# Fitting a helical minibinder to the loops of TatD

A tyrosine on a loop of the bacterial hydrolase TatD is the landmark of this site, with histidines, arginines and other aromatic residues around it. A 63-residue minibinder with three helices lays its acidic second helix across that surface. All structures and outcomes described here are computed predictions, and none has been measured in an experiment.

Target sequence: MLIDTHAHLNFPQFKDEHEQLVQNAALAGVGIIINVGTNLDLSRLVIDMAAGHEQVFATVGFHPHDVEKVDQPGLNDLEALVGSEKVVGIGETGLDFYRDYAPRDLQEEVFRWHIRLAKACSLPLVIHSRGAEDRVLEILGSEGANVVGGVLHCFGGNIEQASRGEELGFYIGMGGTVTFKNSNSLSVAAAVTKERLLLETDCPYLAPVPFRGKRNEPAYVLHVADAIAKKMGISDKELAEATTLNAVRLFNLPNVK

Starting binder: RERIEKIYRDFEESIEELIENGGSEDDFLEAFDDFRDDFLFLVDFSGEELTPADQKLYKKLAQ

This is the structural model for those sequences.
Amino acid sequence: MLIDTHAHLNFPQFKDEHEQLVQNAALAGVGIIINVGTNLDLSRLVIDMAAGHEQVFATVGFHPHDVEKVDQPGLNDLEALVGSEKVVGIGETGLDFYRDYAPRDLQEEVFRWHIRLAKACSLPLVIHSRGAEDRVLEILGSEGANVVGGVLHCFGGNIEQASRGEELGFYIGMGGTVTFKNSNSLSVAAAVTKERLLLETDCPYLAPVPFRGKRNEPAYVLHVADAIAKKMGISDKELAEATTLNAVRLFNLPNVK
Amino acid sequence: RERIEKIYRDFEESIEELIENGGSEDDFLEAFDDFRDDFLFLVDFSGEELTPADQKLYKKLAQ
Repeated sequence: MLIDTHAHLNFPQFKDEHEQLVQNAALAGVGIIINVGTNLDLSRLVIDMAAGHEQVFATVGFHPHDVEKVDQPGLNDLEALVGSEKVVGIGETGLDFYRDYAPRDLQEEVFRWHIRLAKACSLPLVIHSRGAEDRVLEILGSEGANVVGGVLHCFGGNIEQASRGEELGFYIGMGGTVTFKNSNSLSVAAAVTKERLLLETDCPYLAPVPFRGKRNEPAYVLHVADAIAKKMGISDKELAEATTLNAVRLFNLPNVK
Repeated sequence: RERIEKIYRDFEESIEELIENGGSEDDFLEAFDDFRDDFLFLVDFSGEELTPADQKLYKKLAQ
């Protein structure tokens, strides 16, 4: 069994397709999907979708692109959502210094707020990092985030940065870029301790080969798994079992197989 | 609006740089993926109304 640990099923591209997407995932051997909120409204939608689908779970958070819209009522509302059924993590949160859409100091302030919320609620973090890997790791260390851990989702850093994340109690999330020739993601994935690796799509984006340039979906995570297993010299079954166990441990998921 | 214009400018600059420096086919694919996915994400995330030109591009890219 495979788990897609990072999907955006409630984005507009997937409108009216949720039943088909879940069915396609199941047929491909993807038994659980973590559906990730990126602001208050989307966090509410992912909770609703998790309530309607046995294999779908939710995270709630404010993506770093949206931190300028965050105010105290919004923070209070998000905190209230954490208590909802099937919320398994705090995220998507973190830093994006690549696009740099929001002031960096505000991104960091809201990121630290999510870490403190996660610690208060005993839930793992789902971390966005783009062009900011060193700074994310520094903040995780200074805020004592290791007590709850999390995932460095769609990890784009180097092997040394991945190792630092593992030392802080974090898993390394790998997606479709492991199939891209010009990406170092495959090398990094193979260097990560197998017990710290998670698989994801980040759908609808970053579709793996052979679907590069097309809309991604949870079923395609099998292509991510195949590429990594081949690079590591282990069977697809061994990788699927290890990464599924890792996700169950991190997100405290039910044993559904 | 300004974020969308920035994505267009960043893409154009990336392509110009790759042409000048002799980028590989994979380098161009990476630049296109970066533009495509970040443009789609910004629109998906914001939910704001687009200009007709941006709507047409969104539909084309979201296939």

Each trial makes one or two substitutions in the incumbent, meaning the best design so far, and is judged against it.

## Trial 1: I7W

Binder I7, in helix 1, rests against target Y101. Tryptophan here is expected to reduce affinity sharply. The variant cannot be placed reliably on the target, so its contacts are unknown. The indole may be too bulky for the space that isoleucine fills.

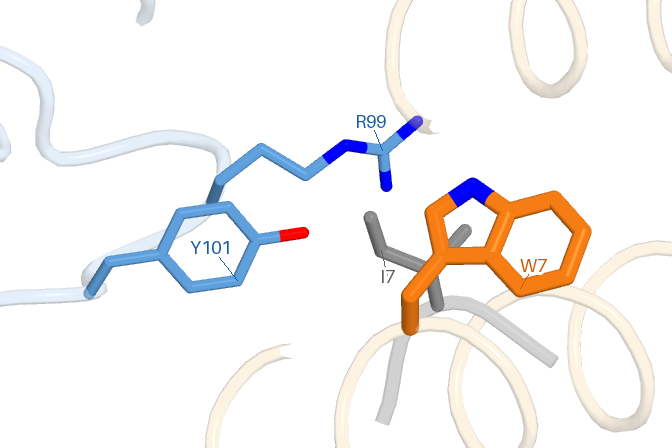
I7W beside target R99 and Y101, with the old side chain in gray, the new one in orange and target residues in blue. Only one of the repeated predictions is pictured each time, with dashes for its possible hydrogen bonds; some don't hold up in repeat predictions, and the text doesn't count them.

## Trial 2: D34L/F41L

In binder helix 2, D34 hydrogen-bonds to target Y98 and forms salt bridges with R99 and R130. Binder F41 sits among the rings of target F11, H63, H65 and Y205.

A large reduction in affinity is predicted, with no dependable binding geometry. Leucine may fill the aromatic cluster poorly or be awkward beside the arginines, and the pair does not separate those possibilities.

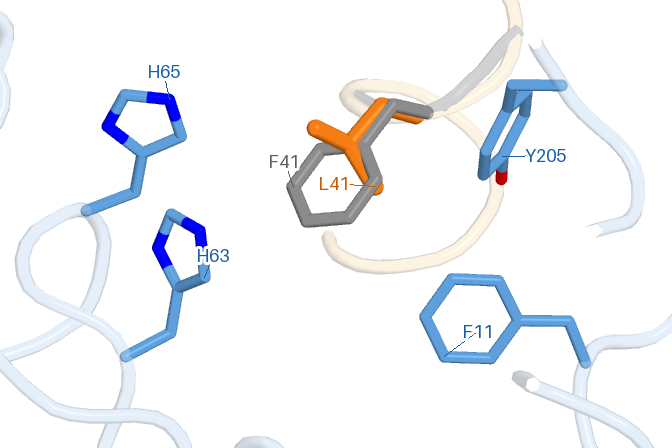
F41L, laid onto the earlier design's pose, with target F11, H63, H65 and Y205.

## Trial 3: I7D/D26Y

Binder I7 contacts target Y101, while binder D26, early in helix 2, lies against target K181 and N182. Together the substitutions are expected to reduce affinity greatly, and the binder's placement becomes uncertain. Aspartate plausibly spoils a hydrophobic contact, although the bulky tyrosine could also be responsible.

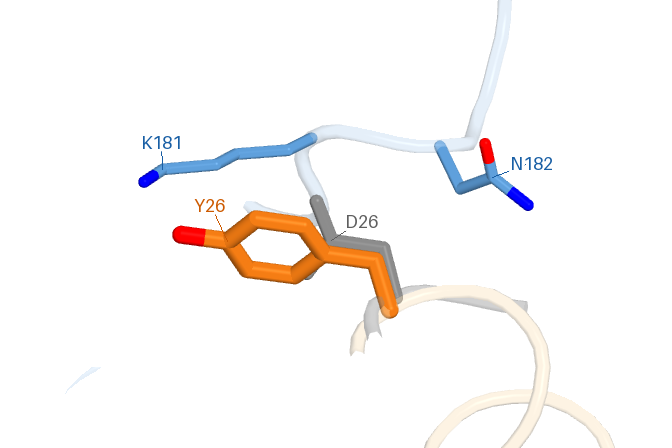
D26Y, overlaid on the earlier design's pose, near target K181 and N182.

## Trial 4: D44S/F45V

Binder D44 touches target F11 and P12 and hydrogen-bonds to Q13 and Y205. Its neighbour F45 nestles against target T38, H63, H65 and D66. Predicted affinity is much reduced with the two smaller side chains.

S44 keeps the contacts with target F11, P12 and Q13 but loses the bond to Y205. V45 leaves the histidines for target F11 and L42, with a backbone hydrogen bond to N39. Elsewhere, binder R36 loses its bond to target G213, and binder A62 parts from target Q13. The shorter residues probably cannot reach far enough to anchor this end of the helix.

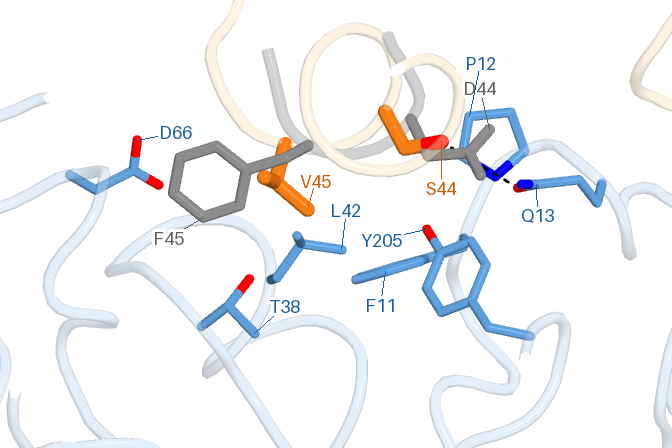
D44S/F45V with target F11, P12, Q13, T38, L42, D66 and Y205.

## Trial 5: D26E/F45S

Binder D26 adjoins target K181 and N182, and binder F45 covers the patch around target H63 and H65. This pair is expected to reduce affinity severely, and no trustworthy complex emerges. Serine is the likelier cause, since it removes a large hydrophobic surface, whereas glutamate keeps the charge and adds only a methylene.

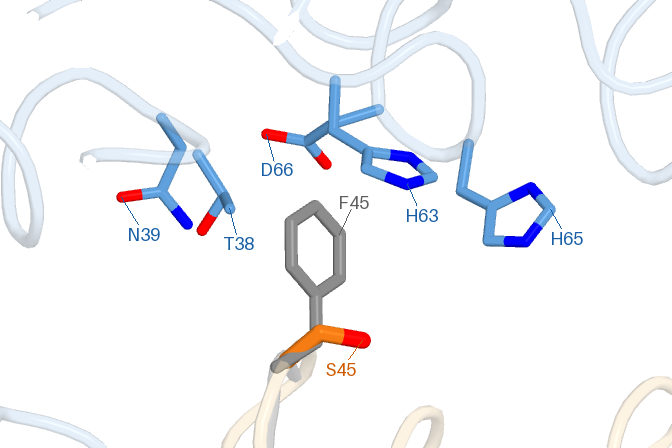
F45S, laid onto the earlier design's pose, with target T38, N39, H63, H65 and D66.

## Trial 6: R3Y

Binder R3, in helix 1, lies along target Y101, hydrogen-bonds to the backbones of H65 and Y101, and forms a salt bridge with E68. With tyrosine, the expected reduction in affinity is large, and the binding mode is unresolved. A rigid, neutral phenol probably cannot replace arginine's flexible reach and multiple hydrogen-bond donors.

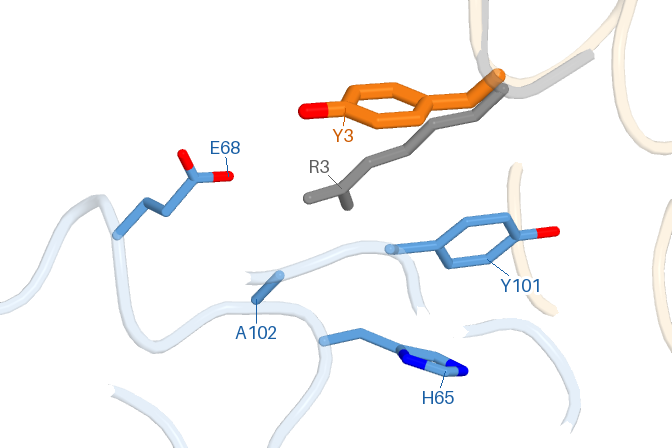
R3Y, superimposed on the earlier design's pose, with target H65, E68, Y101 and A102.

## Trial 7: D10R/Q63N

Binder D10, in helix 1, pairs with target R99, and the terminal Q63 makes a backbone-to-backbone hydrogen bond with target R215. The substitutions are predicted to reduce affinity heavily, leaving no reliable structure to inspect. Charge reversal beside R99 is the natural suspect, because asparagine could in principle retain a backbone bond.

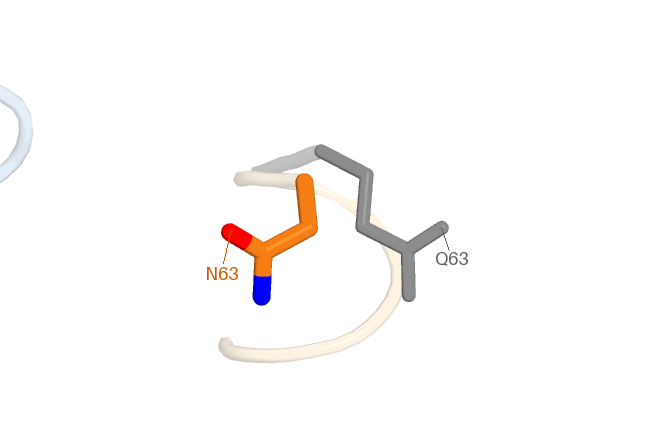
Q63N, laid onto the earlier design's pose, with no target residue close enough to draw.

## Trial 8: R3K/F45M

Binder R3 engages target H65, E68 and Y101, while binder F45 meets target T38, H63, H65 and D66. Affinity is expected to be far lower, and the variant has no well-defined position on the target. Lysine keeps the charge but lacks arginine's hydrogen-bonding geometry, and methionine stays hydrophobic but lacks the ring. This trial alone cannot assign the loss.

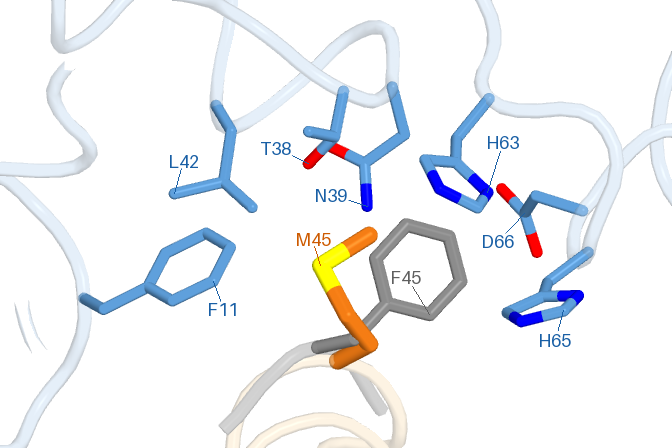
F45M, overlaid on the earlier design's pose, with target F11, T38, N39, L42, H63, H65 and D66.

## Trial 9: R36T

From helix 2, binder R36 reaches target G213 and K214 and hydrogen-bonds to the G213 backbone. Threonine is expected to reduce affinity steeply, so the starting design remains the incumbent. The new contacts are uncertain, but a short, beta-branched residue probably misses that loop and may also weaken the helix.

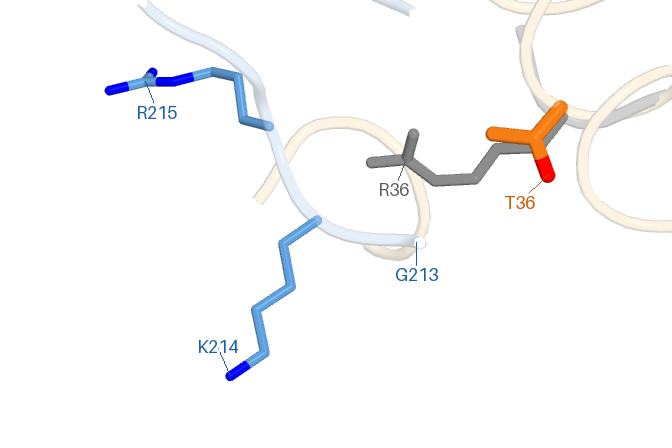
R36T, laid onto the earlier design's pose, near target G213, K214 and R215.

## Trial 10: D26E/D37F

Binder D26 lies against target K181 and N182. Binder D37, midway along helix 2, touches target Y205, the landmark tyrosine, and hydrogen-bonds to the L206 backbone. The pair is expected to enhance affinity and becomes the incumbent.

E26 keeps its neighbours, adding a hydrogen bond to the target N182 backbone and a salt bridge with R212. F37 trades a hydrogen bond for packing against target R130, Y205 and L206. Binder E30 also settles against target N182, although binder K6 now approaches the like-charged target R99. Longer reach at 26 and more buried surface at 37 could both contribute.

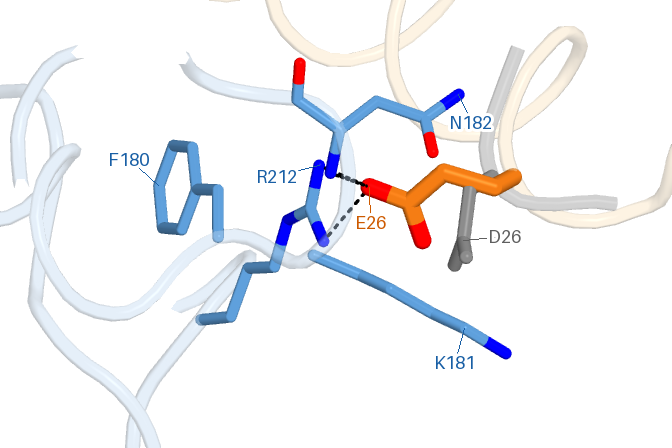
D26E with target F180, K181, N182 and R212.

## Trial 11: L29V/Q63W

Binder L29, in helix 2, only grazes target R212, and binder Q63 bonds through its backbone to target R215. Reduced affinity is predicted, so neither substitution is kept.

V29 remains marginal, and W63 merely brushes target K214 and R215 without the backbone bond. Binder E26 also loses its bond to target N182. The variant seems to give up polar contacts for little new packing.

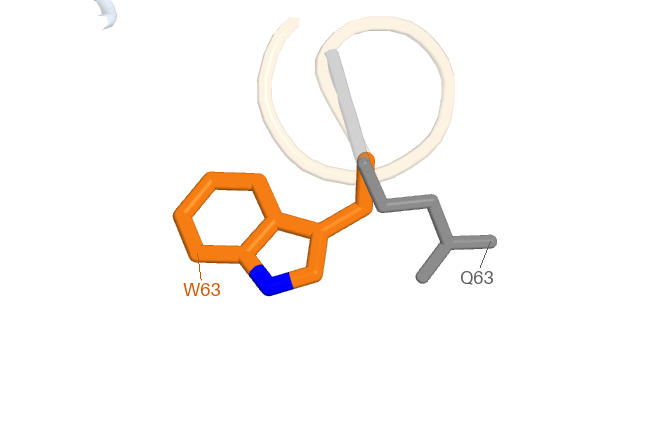
Q63W, with no target residue near enough to be shown.

## Trial 12: D38E

Binder D38, in helix 2, leans on target R99 and forms salt bridges with R99 and R130. Glutamate is expected to leave affinity about unchanged, and the incumbent stays.

E38 makes the same contacts, though binder R3 loses its bond to the target H65 backbone. The flexible arginines apparently accommodate either length of acid.

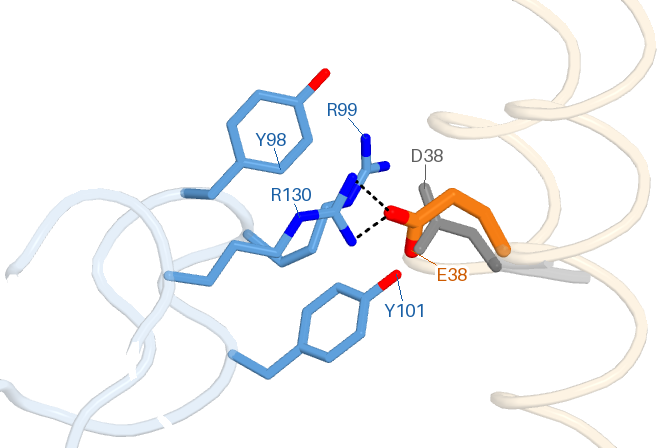
D38E among target Y98, R99, Y101 and R130.

## Trial 13: L40F

Binder L40, in helix 2, sits against target Y205. Enlarging it to phenylalanine is expected to reduce affinity.

F40 contacts target Q13 instead, and the binder shifts. Binder L29 gains contact with target R212, and binder F37 with target H65 and R99. However, binder R3 loses its bond to target H65, its E68 salt bridge and its packing against Y101. The ring probably does not fit where leucine does, with consequences as far away as helix 1.

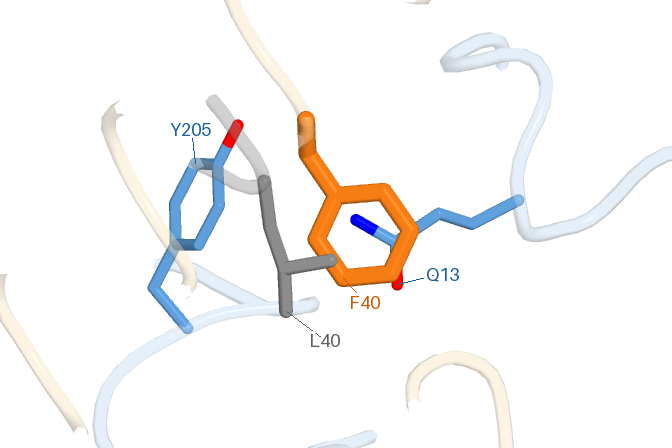
L40F with target Q13 and Y205.

## Trial 14: D34T/A62S

Binder D34 hydrogen-bonds to target Y98 and pairs with R99 and R130, while binder A62, in helix 3, touches target Q13. Enhanced affinity is predicted, and both substitutions are carried forward.

T34 retains only packing against Y98, and S62 still touches Q13. Binder L29 gains contact with target R212 and binder L42 with target Y101, while binder R3 loses its bond to target H65. The salt bridges at 34 therefore appear dispensable in this background. Better packing nearby may compensate, but neither substitution can be credited alone.

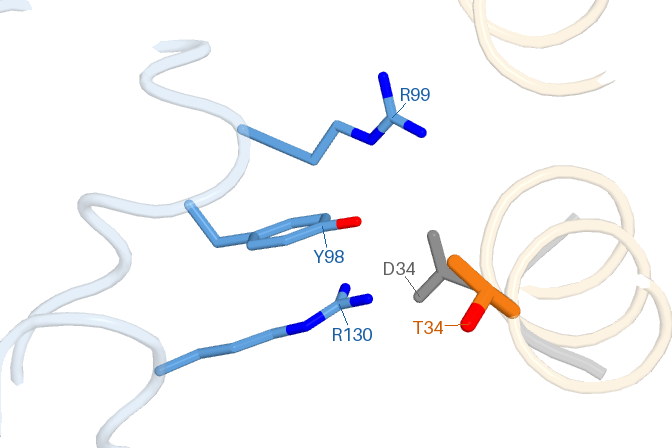
D34T beside target Y98, R99 and R130.

## Trial 15: R1S

R1, at the binder's N-terminus, makes no persistent contact with the target. Serine is expected to enhance affinity and joins the incumbent. It has no lasting contact either, so the interface does not explain the gain.

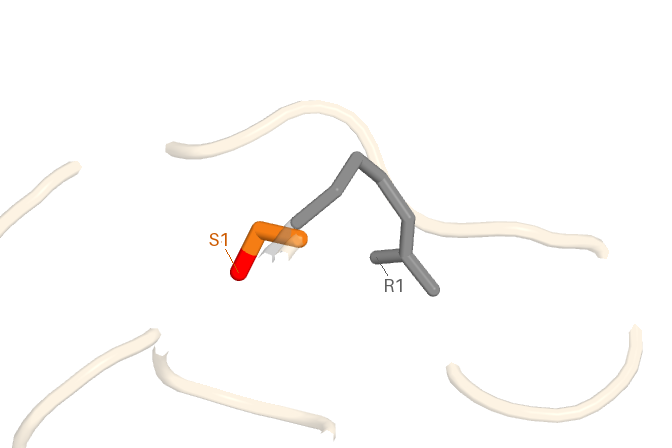
R1S, with no target residue within drawing range.

## Trial 16: F45M

Binder F45 still rests on target T38, H63, H65 and D66. Predicted affinity is essentially the same with methionine, and the incumbent keeps phenylalanine.

M45 holds target T38, H63 and D66 and exchanges H65 for F11, so a long hydrophobic side chain seems sufficient. That points to R3K as the problem in trial 8, although the background has since changed.

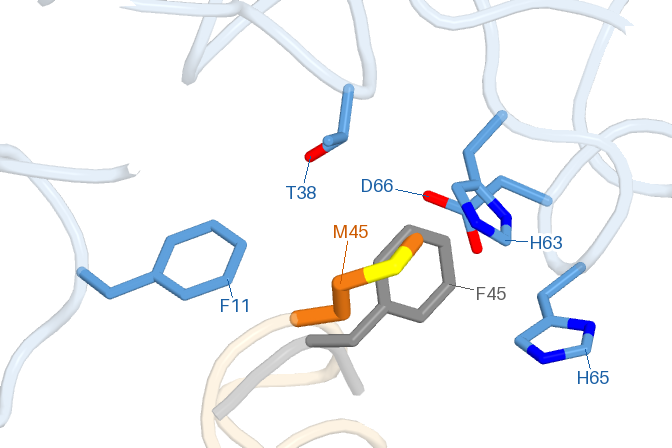
F45M with target F11, T38, H63, H65 and D66.

## Trial 17: E26V/L29R

Binder E26 now hydrogen-bonds to the backbones of target K181 and N182 and pairs with R212, which binder L29 also touches. These substitutions are expected to reduce affinity and are dropped.

V26 keeps only packing against N182, and R29 contacts R212 with a like charge. Removing an acid while adding a base probably makes this patch electrostatically less favorable.

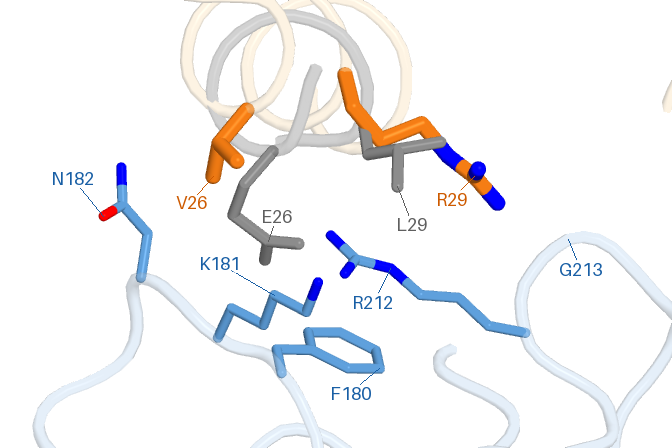
E26V/L29R with target F180, K181, N182, R212 and G213.

## The resulting design

The best design comes from trial 15 and carries R1S/D26E/D34T/D37F/A62S. Together these are expected to enhance affinity greatly over the start, and the interface is predicted with confidence.

Final binder: SERIEKIYRDFEESIEELIENGGSEEDFLEAFDTFRFDFLFLVDFSGEELTPADQKLYKKLSQ

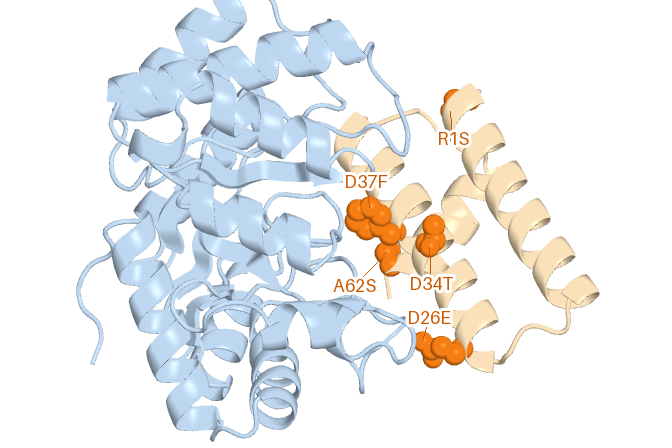
The whole final complex, with the target in pale blue, the binder in pale orange and side chains that differ from the start as orange spheres.

## What this target wants from a binder

The predictions favor a hydrophobic face on helix 2. Binder F37, L40 and F41 surround target Y205, and a large nonpolar residue at 45, phenylalanine or methionine, covers target T38 and H63. Binder D44 borders this face with hydrogen bonds to target Q13 and Y205.

Around that core, they favor acids that reach the target's arginines: binder E26 and D33 for R212, binder D10 for R99, and either acid at binder position 38 for R99 and R130. Position 34 can be a neutral threonine. Binder arginines at 3 and 36, which bond to the target's loop backbones, are worth keeping, as is isoleucine at 7. The support for E26, F37, T34 and S62 comes only from paired substitutions.

The predictions argue against bigger aromatic residues at binder positions 7 and 40, tyrosine at 3 and threonine at 36. Less directly, the paired trials warn against small residues at 45 and against new positive charges at 10 and 29, which face target R99 and R212.